Client: The target is a type II toxin-antitoxin system RelE/ParE family toxin from Acidobacteriota.

Target sequence: MTWPTDAPDLPKRYLTRSVANMAYLIEFADRAARDLEALYVEKNAAESQAASRWYNGLEEAVYALANYPRRCPVATEARKLRRELRHLLYGKKPHVYRVIYEVDESRQTVWVLTVRHGARRKLKAADVK

Starting binder: MSIEEFKAEMRKLLEDGKIEEAFELLSDKKDSVKDKKIKFKLNRLIRRVKPYADGIISLDSVEKYIR

Folding the sequences together gives this model.
């Protein structure tokens, strides 16, 4: 078996794009967007430089999921809810927050579903729509 | 004028693929504004431009919940 000598060369950037470098899209469910704005207000991030940096770090950590969507562990509620929900932990005790998300492989999309304080009750199905 | 008029100009630049011009617009305004709350809002917008340019977030997500 020999490679056909008359096959056209594919552009290098075309091959690189198809193989390695497609980032996932980050989308926010309405609940998650509301949770993030509420957190911004609660932390007083519009008034404090330290709080603003903390909040911007949270958003950057979420955006980093675009390259490594499965790096965070599956959430403990995932089994009961029959969904592969993952959670990104952000912050320091006693104020650690859980960014609950789900990976949609068919659309190459990370759906951020809700953001919660780590001390809150366990997730229910209504929390992650 | 208002943050909303600025967002409209930013949105048009981003829709047209003029990423560097959008950065410049937001950075220049941030440097000139005295109101700390507005500076923080502008910094939030600036931080979202790169993820948008990289195809990580949608245009709507750049502006989401910055009022």
């Amino acid at each position: 078996m020999t490679w056909p000598t008359d096959a056209p060369d594919l552009p290098k950037r075309y091959l690189t794009r198809s193989v390695a470098n497609m980032a996932y899209l980050i989308e926010f469910a309405d609940r998650a967007a509301r949770d993030l704005e509420a957190l911004y207000v609660e932390k007083n991030a519009a008034e404090s430089q330290a709080a603003s940096r903390w909040y911007n770090g949270l958003e950057e950590a979420v955006y980093a999921l675009a390259n490594y969507p499965r790096r965070c562990p599956v959430a403990t509620e995932a089994r009961k809810l029959r969904r592969e929900l993952r959670h990104l932990l952000y912050g320091k005790k006693p104020h650690v927050y859980r960014v609950i998300y789900e990976v949609d492989e068919s659309r190459q999309t990370v759906w951020v579903l809700t953001v919660r304080h780590g001390a809150r009750r366990k997730l229910k199905a209504a929390d992650v729509k | 004028m208002s943050i909303e008029e600025f967002k409209a100009e930013m949105r048009k630049l981003l829709e047209d693929g003029k990423i560097e011009e959008a950065f410049e617009l937001l950075s220049d305004k941030k440097d000139s504004v005295k109101d700390k709350k507005i500076k923080f809002k502008l910094n939030r917008l600036i931080r979202r431009v790169k993820p948008y340019a990289d195809g990580i977030i949608s245009l709507d997500s750049v502006e989401k919940y910055i009022r």

Consultant: All structures and effects discussed here are computed predictions, with no experimental test behind them.

Client: In the binder, K36 grazes target E47, K37 has no steady partner, and R47 rests against target N56. Does K36Y+K37H+R47K render the binder less effective at binding?

Consultant: Yes, far less effective, by prediction. No reliable pose emerges, and the blame cannot be divided among the mutations. The starting design remains the running best.

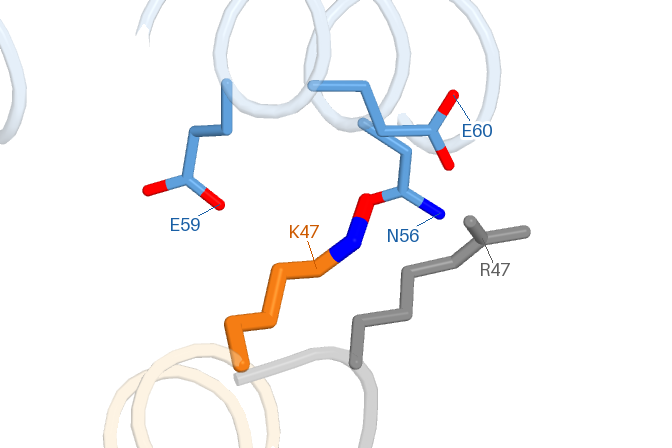
R47K near target N56, E59 and E60, with the old side chain gray, the new one orange and target residues blue. In every panel, a dashed line is a polar contact in that particular model; a bond that most other predictions lack is treated as absent in the text.

Client: Binder I57 lies against target Y63, while K37 is free. If I introduce K37N+I57K, does predicted binding go down?

Consultant: Yes, it drops sharply, with no dependable placement. A charge replacing a hydrophobic contact may be the trouble, though I57K is not isolated.

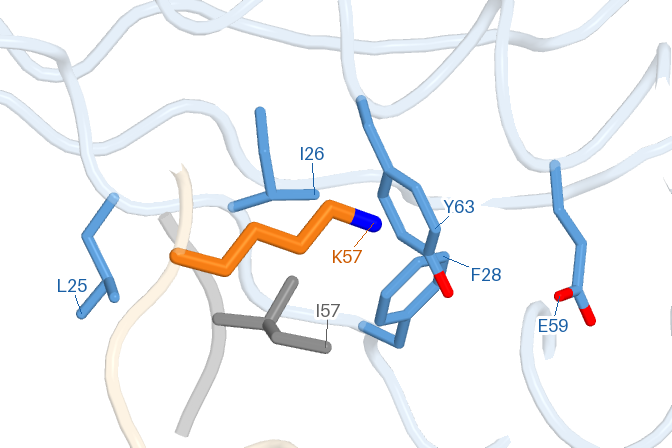
I57K, overlaid on the earlier pose, near target I26, F28 and Y63.

Client: Binder R44 forms salt bridges with target E37 and E59 and leans on Y40. Does R44A make the association less stable?

Consultant: No, predicted stability is about the same. Alanine makes no steady contact, binder R47 leaves target N56, and binder F40 moves from target A46 to E37. The salt bridges apparently add little, perhaps because they barely repay the cost of shedding water. The running best is unchanged.

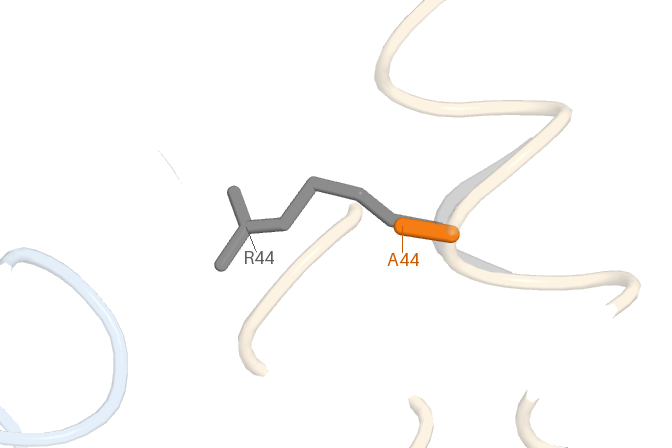
R44A, with no target residue close enough to draw.

Client: Binder N43 has no steady partner, and S58 just brushes target L25 and E27. Does N43K+S58I render the binder less effective?

Consultant: Yes, less effective in the model, and its position becomes uncertain. Such sparse contacts don't explain the loss.

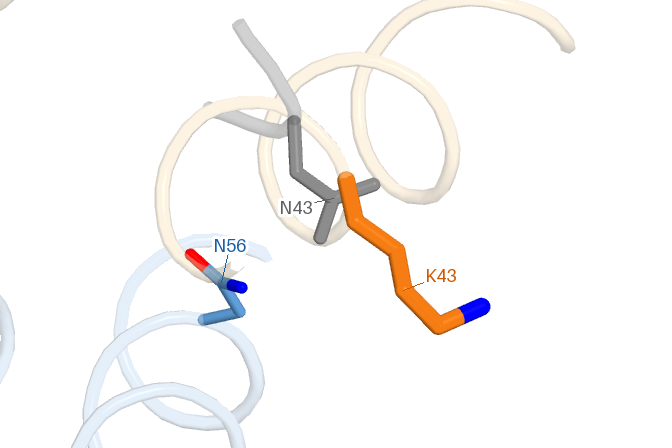
N43K, overlaid on the earlier pose, near target N56.

Client: Binder F40 touches target A46, R44 bridges to target E37 and E59, and R47 meets target N56. If I introduce F40N+R44F+R47N, does binding go down?

Consultant: No, it is predicted to go up, and this becomes the running best. F44 nestles against target L36, E37, Y40 and Y55, while N40 and N47 make only light contact. Binder K41 gains a salt bridge to target E37, and binder K64 loses its hydrogen bond to the target F28 backbone. Covering that largely hydrophobic patch plausibly helps, but the mutations share the credit.

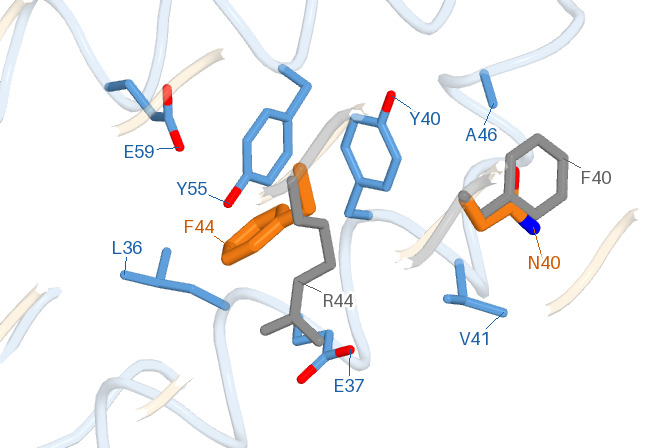
R44F and F40N among target L36, E37, Y40, A46 and Y55.

Client: Binder N47 now skims target Y40 and N56. Binder R48 pairs with target E59 and hydrogen-bonds to Y63, and binder K64 lies along target F28, A29 and A33, pairing with D30. Does N47D+R48F+K64A make the association less stable?

Consultant: Yes, it is expected to be far less stable, with no trustworthy pose. Removing positive charges and adding a negative one probably suits this acidic surface poorly.

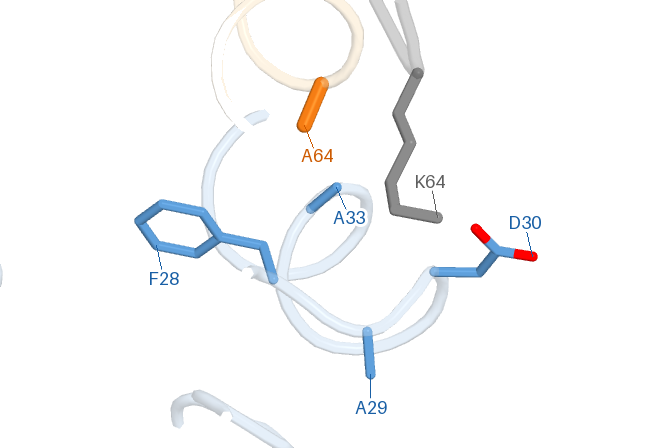
K64A beside target F28, A29, D30 and A33.

Client: Binder F44 covers target L36, E37, Y40 and Y55, and binder S61 hydrogen-bonds to target E27 and the F28 backbone. Does F44R+S61F render the binder less effective?

Consultant: Yes, less effective as modelled, and it docks differently. R44 touches target Y63 and pairs with E59, while F61 only grazes target Y40, S52 and N56. Leaving the hydrophobic patch may be costly, but either mutation could be responsible.

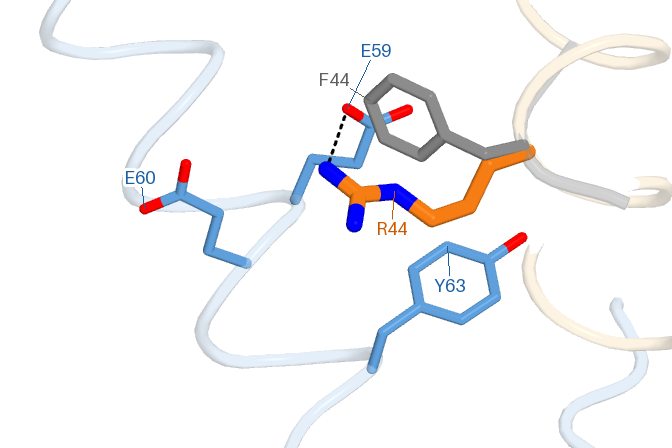
F44R near target E59, E60 and Y63.

Client: Binder S58 hydrogen-bonds to target E27. If I introduce S58T, does binding go down?

Consultant: Yes, the prediction is a drop. Threonine keeps that bond and adds contact with target L25 and E27, and binder N40 settles against target Y40. These contacts don't explain the decline; possibly the loop tolerates a branched side chain poorly.

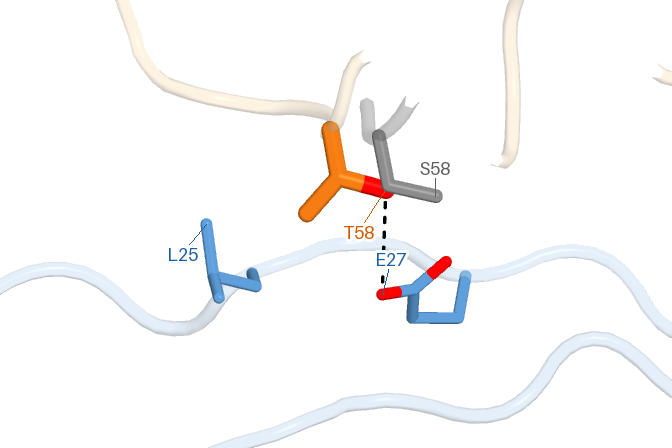
S58T beside target L25 and E27.

Client: Binder S58 and S61 both hydrogen-bond to target E27, and S61 also to the F28 backbone. Does S58K+S61K make the association less stable?

Consultant: Yes, computed stability falls greatly, and no convincing arrangement appears. Lysines might seem to suit a glutamate, but long charged chains may not fit where the serines sit.

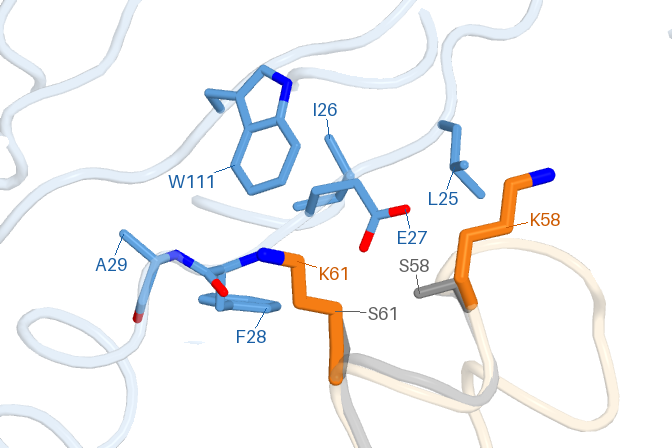
S58K and S61K, overlaid on the earlier pose, near target L25, E27 and F28.

Client: Back to binder F44, on target L36, E37, Y40 and Y55. Does F44Y render the binder less effective?

Consultant: Yes, it is predicted to be less effective. Tyrosine stays against target Y40 and Y55 and hydrogen-bonds to Y55 and E59, but leaves L36 and E37. Binder K64 regains its bond to the target F28 backbone. The added hydroxyl seems a poor bargain in a site that may prefer a nonpolar group.

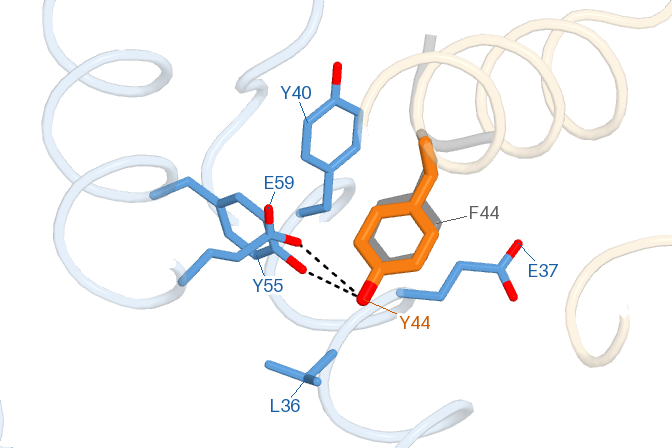
F44Y among target L36, E37, Y40, Y55 and E59.

Client: Binder K36 rests on target E47, S58 bonds to target E27, and K64 contacts target F28, A29, D30 and A33. If I introduce K36Y+S58N+K64T, does binding go down?

Consultant: Yes, it falls steeply in the prediction, leaving no clear pose. Separate parts of the interface change together, so no single cause stands out.

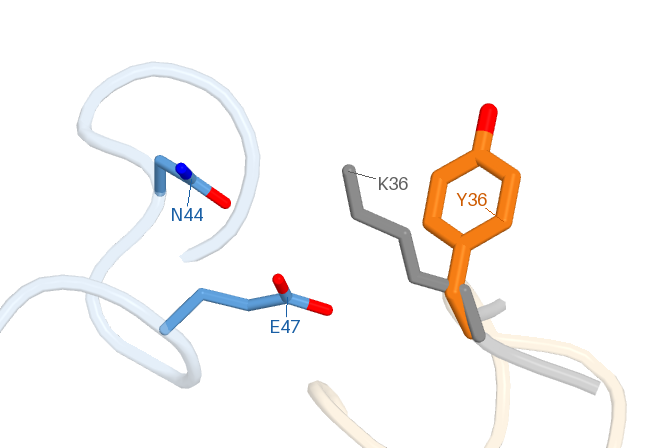
K36Y, overlaid on the earlier pose, near target N44 and E47.

Client: Take binder K36 alone, against target E47. Does K36L make the association less stable?

Consultant: Yes, the modelled association is less stable. The binder sits differently, with L36 against target M22, A23 and L25. Lysine's charge near E47 may help set the orientation.

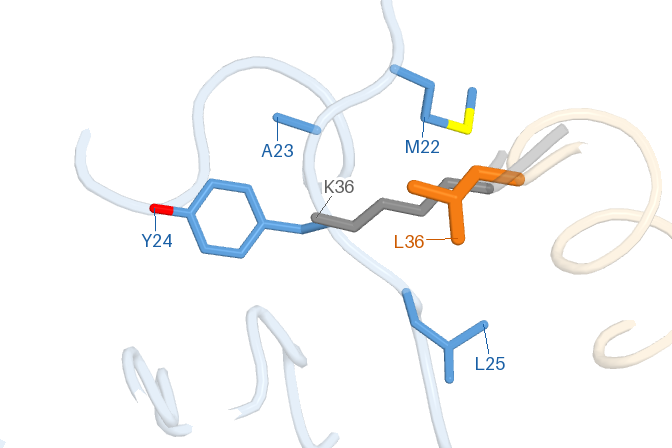
K36L near target M22, A23, Y24 and L25.

Client: Binder N47 has only glancing contact with target Y40 and N56. Does N47F render the binder less effective?

Consultant: Yes, less effective, the model suggests. The ring does reach target N56, E59 and Y63, and binder N40 gains contact with target Y40 and V41. But covering polar groups with a ring that cannot hydrogen-bond to them may cost more than it returns.

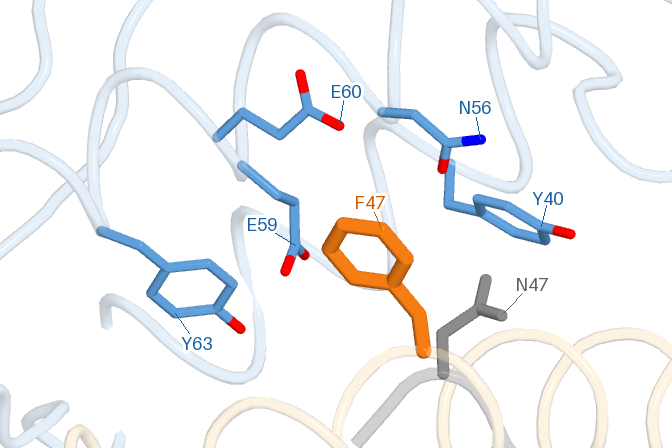
N47F near target N56, E59, E60 and Y63.

Client: Binder F44 sits on the patch around target Y40 and Y55, and binder R48 engages target E59 and Y63. If I introduce F44Y+R48L, does binding go down?

Consultant: Yes, predicted binding drops heavily, and the pose is unresolved. F44Y alone does less harm, which suggests that R48 and its salt bridge matter.

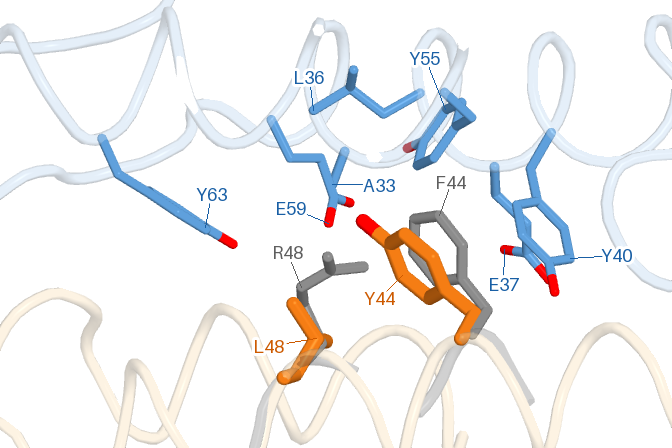
F44Y and R48L, overlaid on the earlier pose, near target Y40, Y55, E59 and Y63.

Client: Binder I57 touches target Y63. Does I57Y make the association less stable?

Consultant: Yes, far less stable by prediction, with no credible docking. Since this mutation comes alone, the position looks sensitive. It probably needs a compact hydrophobic side chain, which would also fit the result with lysine.

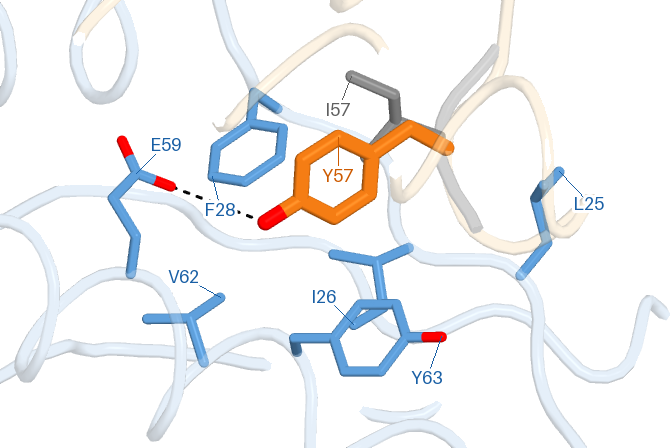
I57Y near target I26, F28, V62 and Y63.

Client: Binder I56 pairs its backbone with target I26 and nestles against I26 and Y63. Binder K64 contacts target F28, A29, D30 and A33. Does I56T+K64Y render the binder less effective?

Consultant: Yes, it is expected to be much less effective, and its placement is in doubt. Threonine could keep the backbone bond but offers less hydrophobic surface, and tyrosine cannot form the salt bridge to target D30. Either might matter.

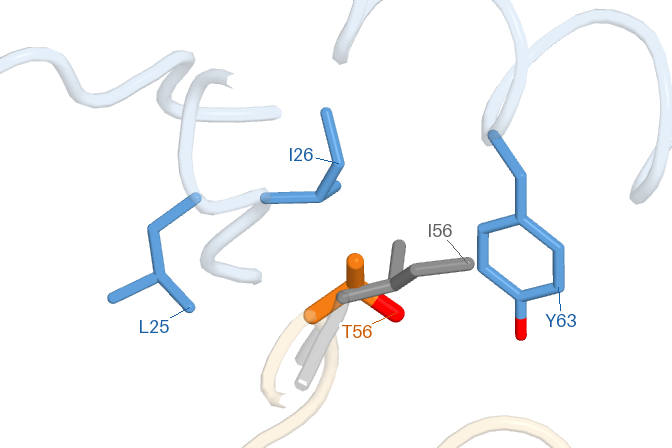
I56T, overlaid on the earlier pose, near target L25, I26 and Y63.

Client: Binder N43 brushes target Y40 and A46, N47 brushes target Y40 and N56, and F44 covers the patch around target Y55. If I introduce N43S+F44H+N47S, does binding go down?

Consultant: Yes, computed binding drops a long way, without a settled pose. Polar histidine may suit the patch badly, though the serines could contribute.

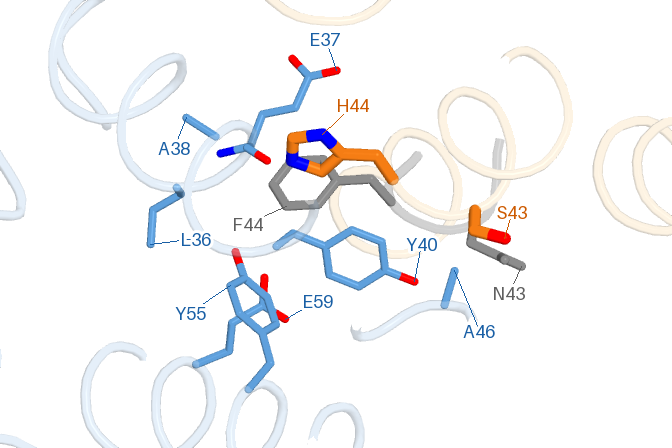
F44H and N43S, overlaid on the earlier pose, near target L36, Y40, A46 and Y55.

Client: Binder S61 hydrogen-bonds to target E27 and the F28 backbone. Does S61F alone make the association less stable?

Consultant: No, it is predicted to become far more stable, and this is now the running best. The pose shifts, yet F61 has no steady target contact. Binder K64 trades side-chain contact with target F28 for a bond to its backbone, binder K41 loses its salt bridge to target E37, and binder D60 nears the like-charged target E27. These contacts don't explain the gain. The result does point to F44R as the liability in F44R+S61F.

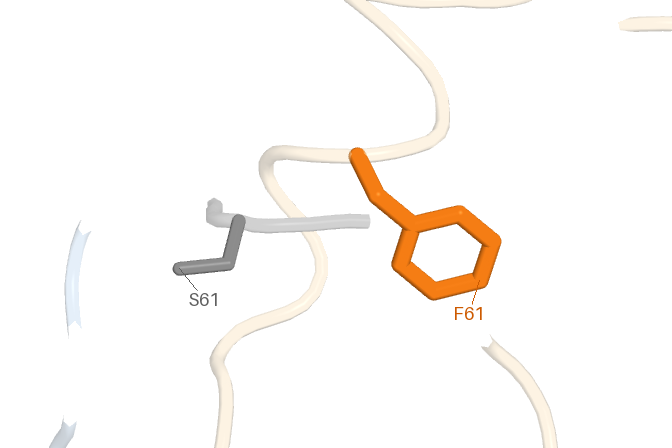
S61F, with no target residue close enough to draw.

Client: Binder F44 touches target L36, E37, Y40 and Y55. Binder Y65 lies against target A33 and E37 and hydrogen-bonds to the A33 backbone. Does F44V+Y65A render the binder less effective?

Consultant: No, more effective in the prediction, so it becomes the running best. V44 keeps target Y40 and Y55, while A65 has no steady partner. The pose shifts again: binder K37 reaches target A46 and forms a salt bridge with E47, and binder D60 leaves target E27. The contacts of binder I56 with target Y63 and binder S58 with target E27 are lost. Smaller side chains may let the helices settle better, but neither mutation is isolated.

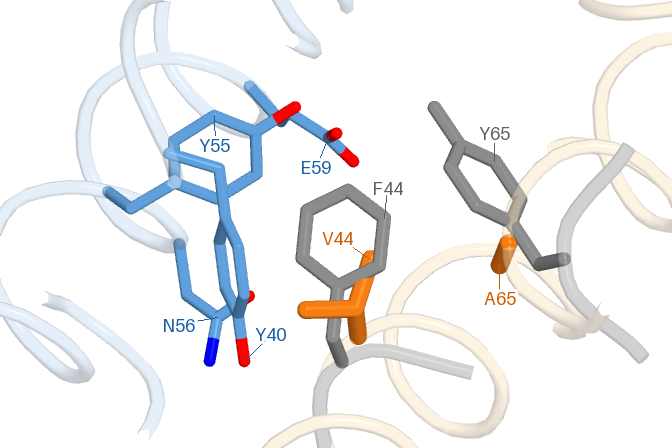
F44V and Y65A, with target Y40, Y55, N56 and E59.

Client: Which design is best overall?

Consultant: That last variant, carrying F40N+R44V+R47N+S61F+Y65A relative to the start. It is predicted to bind far better than the starting design, with a confidently modelled interface.

Final binder: MSIEEFKAEMRKLLEDGKIEEAFELLSDKKDSVKDKKIKNKLNVLINRVKPYADGIISLDFVEKAIR

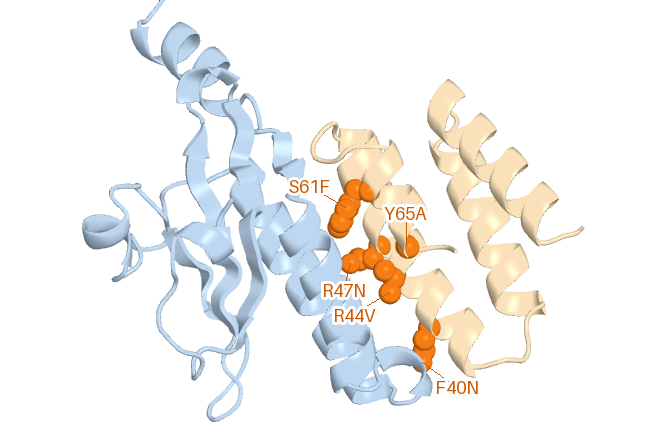
The final complex, with the target pale blue, the binder pale orange and side chains that differ from the start as orange spheres.

Client: What does this target want from a binder?

Consultant: The predictions favor a hydrophobic core with polar and positive groups around it. In the binder's loop, I56 pairs backbones with target I26 and touches A66, while I57 and nearby P51 meet target Y63. Binder position 44 does best with a nonpolar side chain against target Y40 and Y55. Phenylalanine is favored at binder position 61, and in the final model it lies against target F28, L36 and Y63. Alanine suffices at binder position 65, at least alongside V44.

Around that core, the models favor positive charge at binder R48, facing target E59, and at binder K36 and K37, facing target E47. Binder N40 hydrogen-bonds to target Q49 and the A45 and A46 backbone, and binder N47 to target E60 and the N56 backbone, so modest polar side chains suit both. Binder K64 rests on target A33 and seems worth keeping, though it is never changed alone.

In the binder, the predictions argue against tyrosine at 57, a bulky ring at 47, leucine at 36, swapping the serine at 58, and trading phenylalanine at 44 for something more polar. Extra hydrogen bonds or contacts do not by themselves make a better predicted binder here.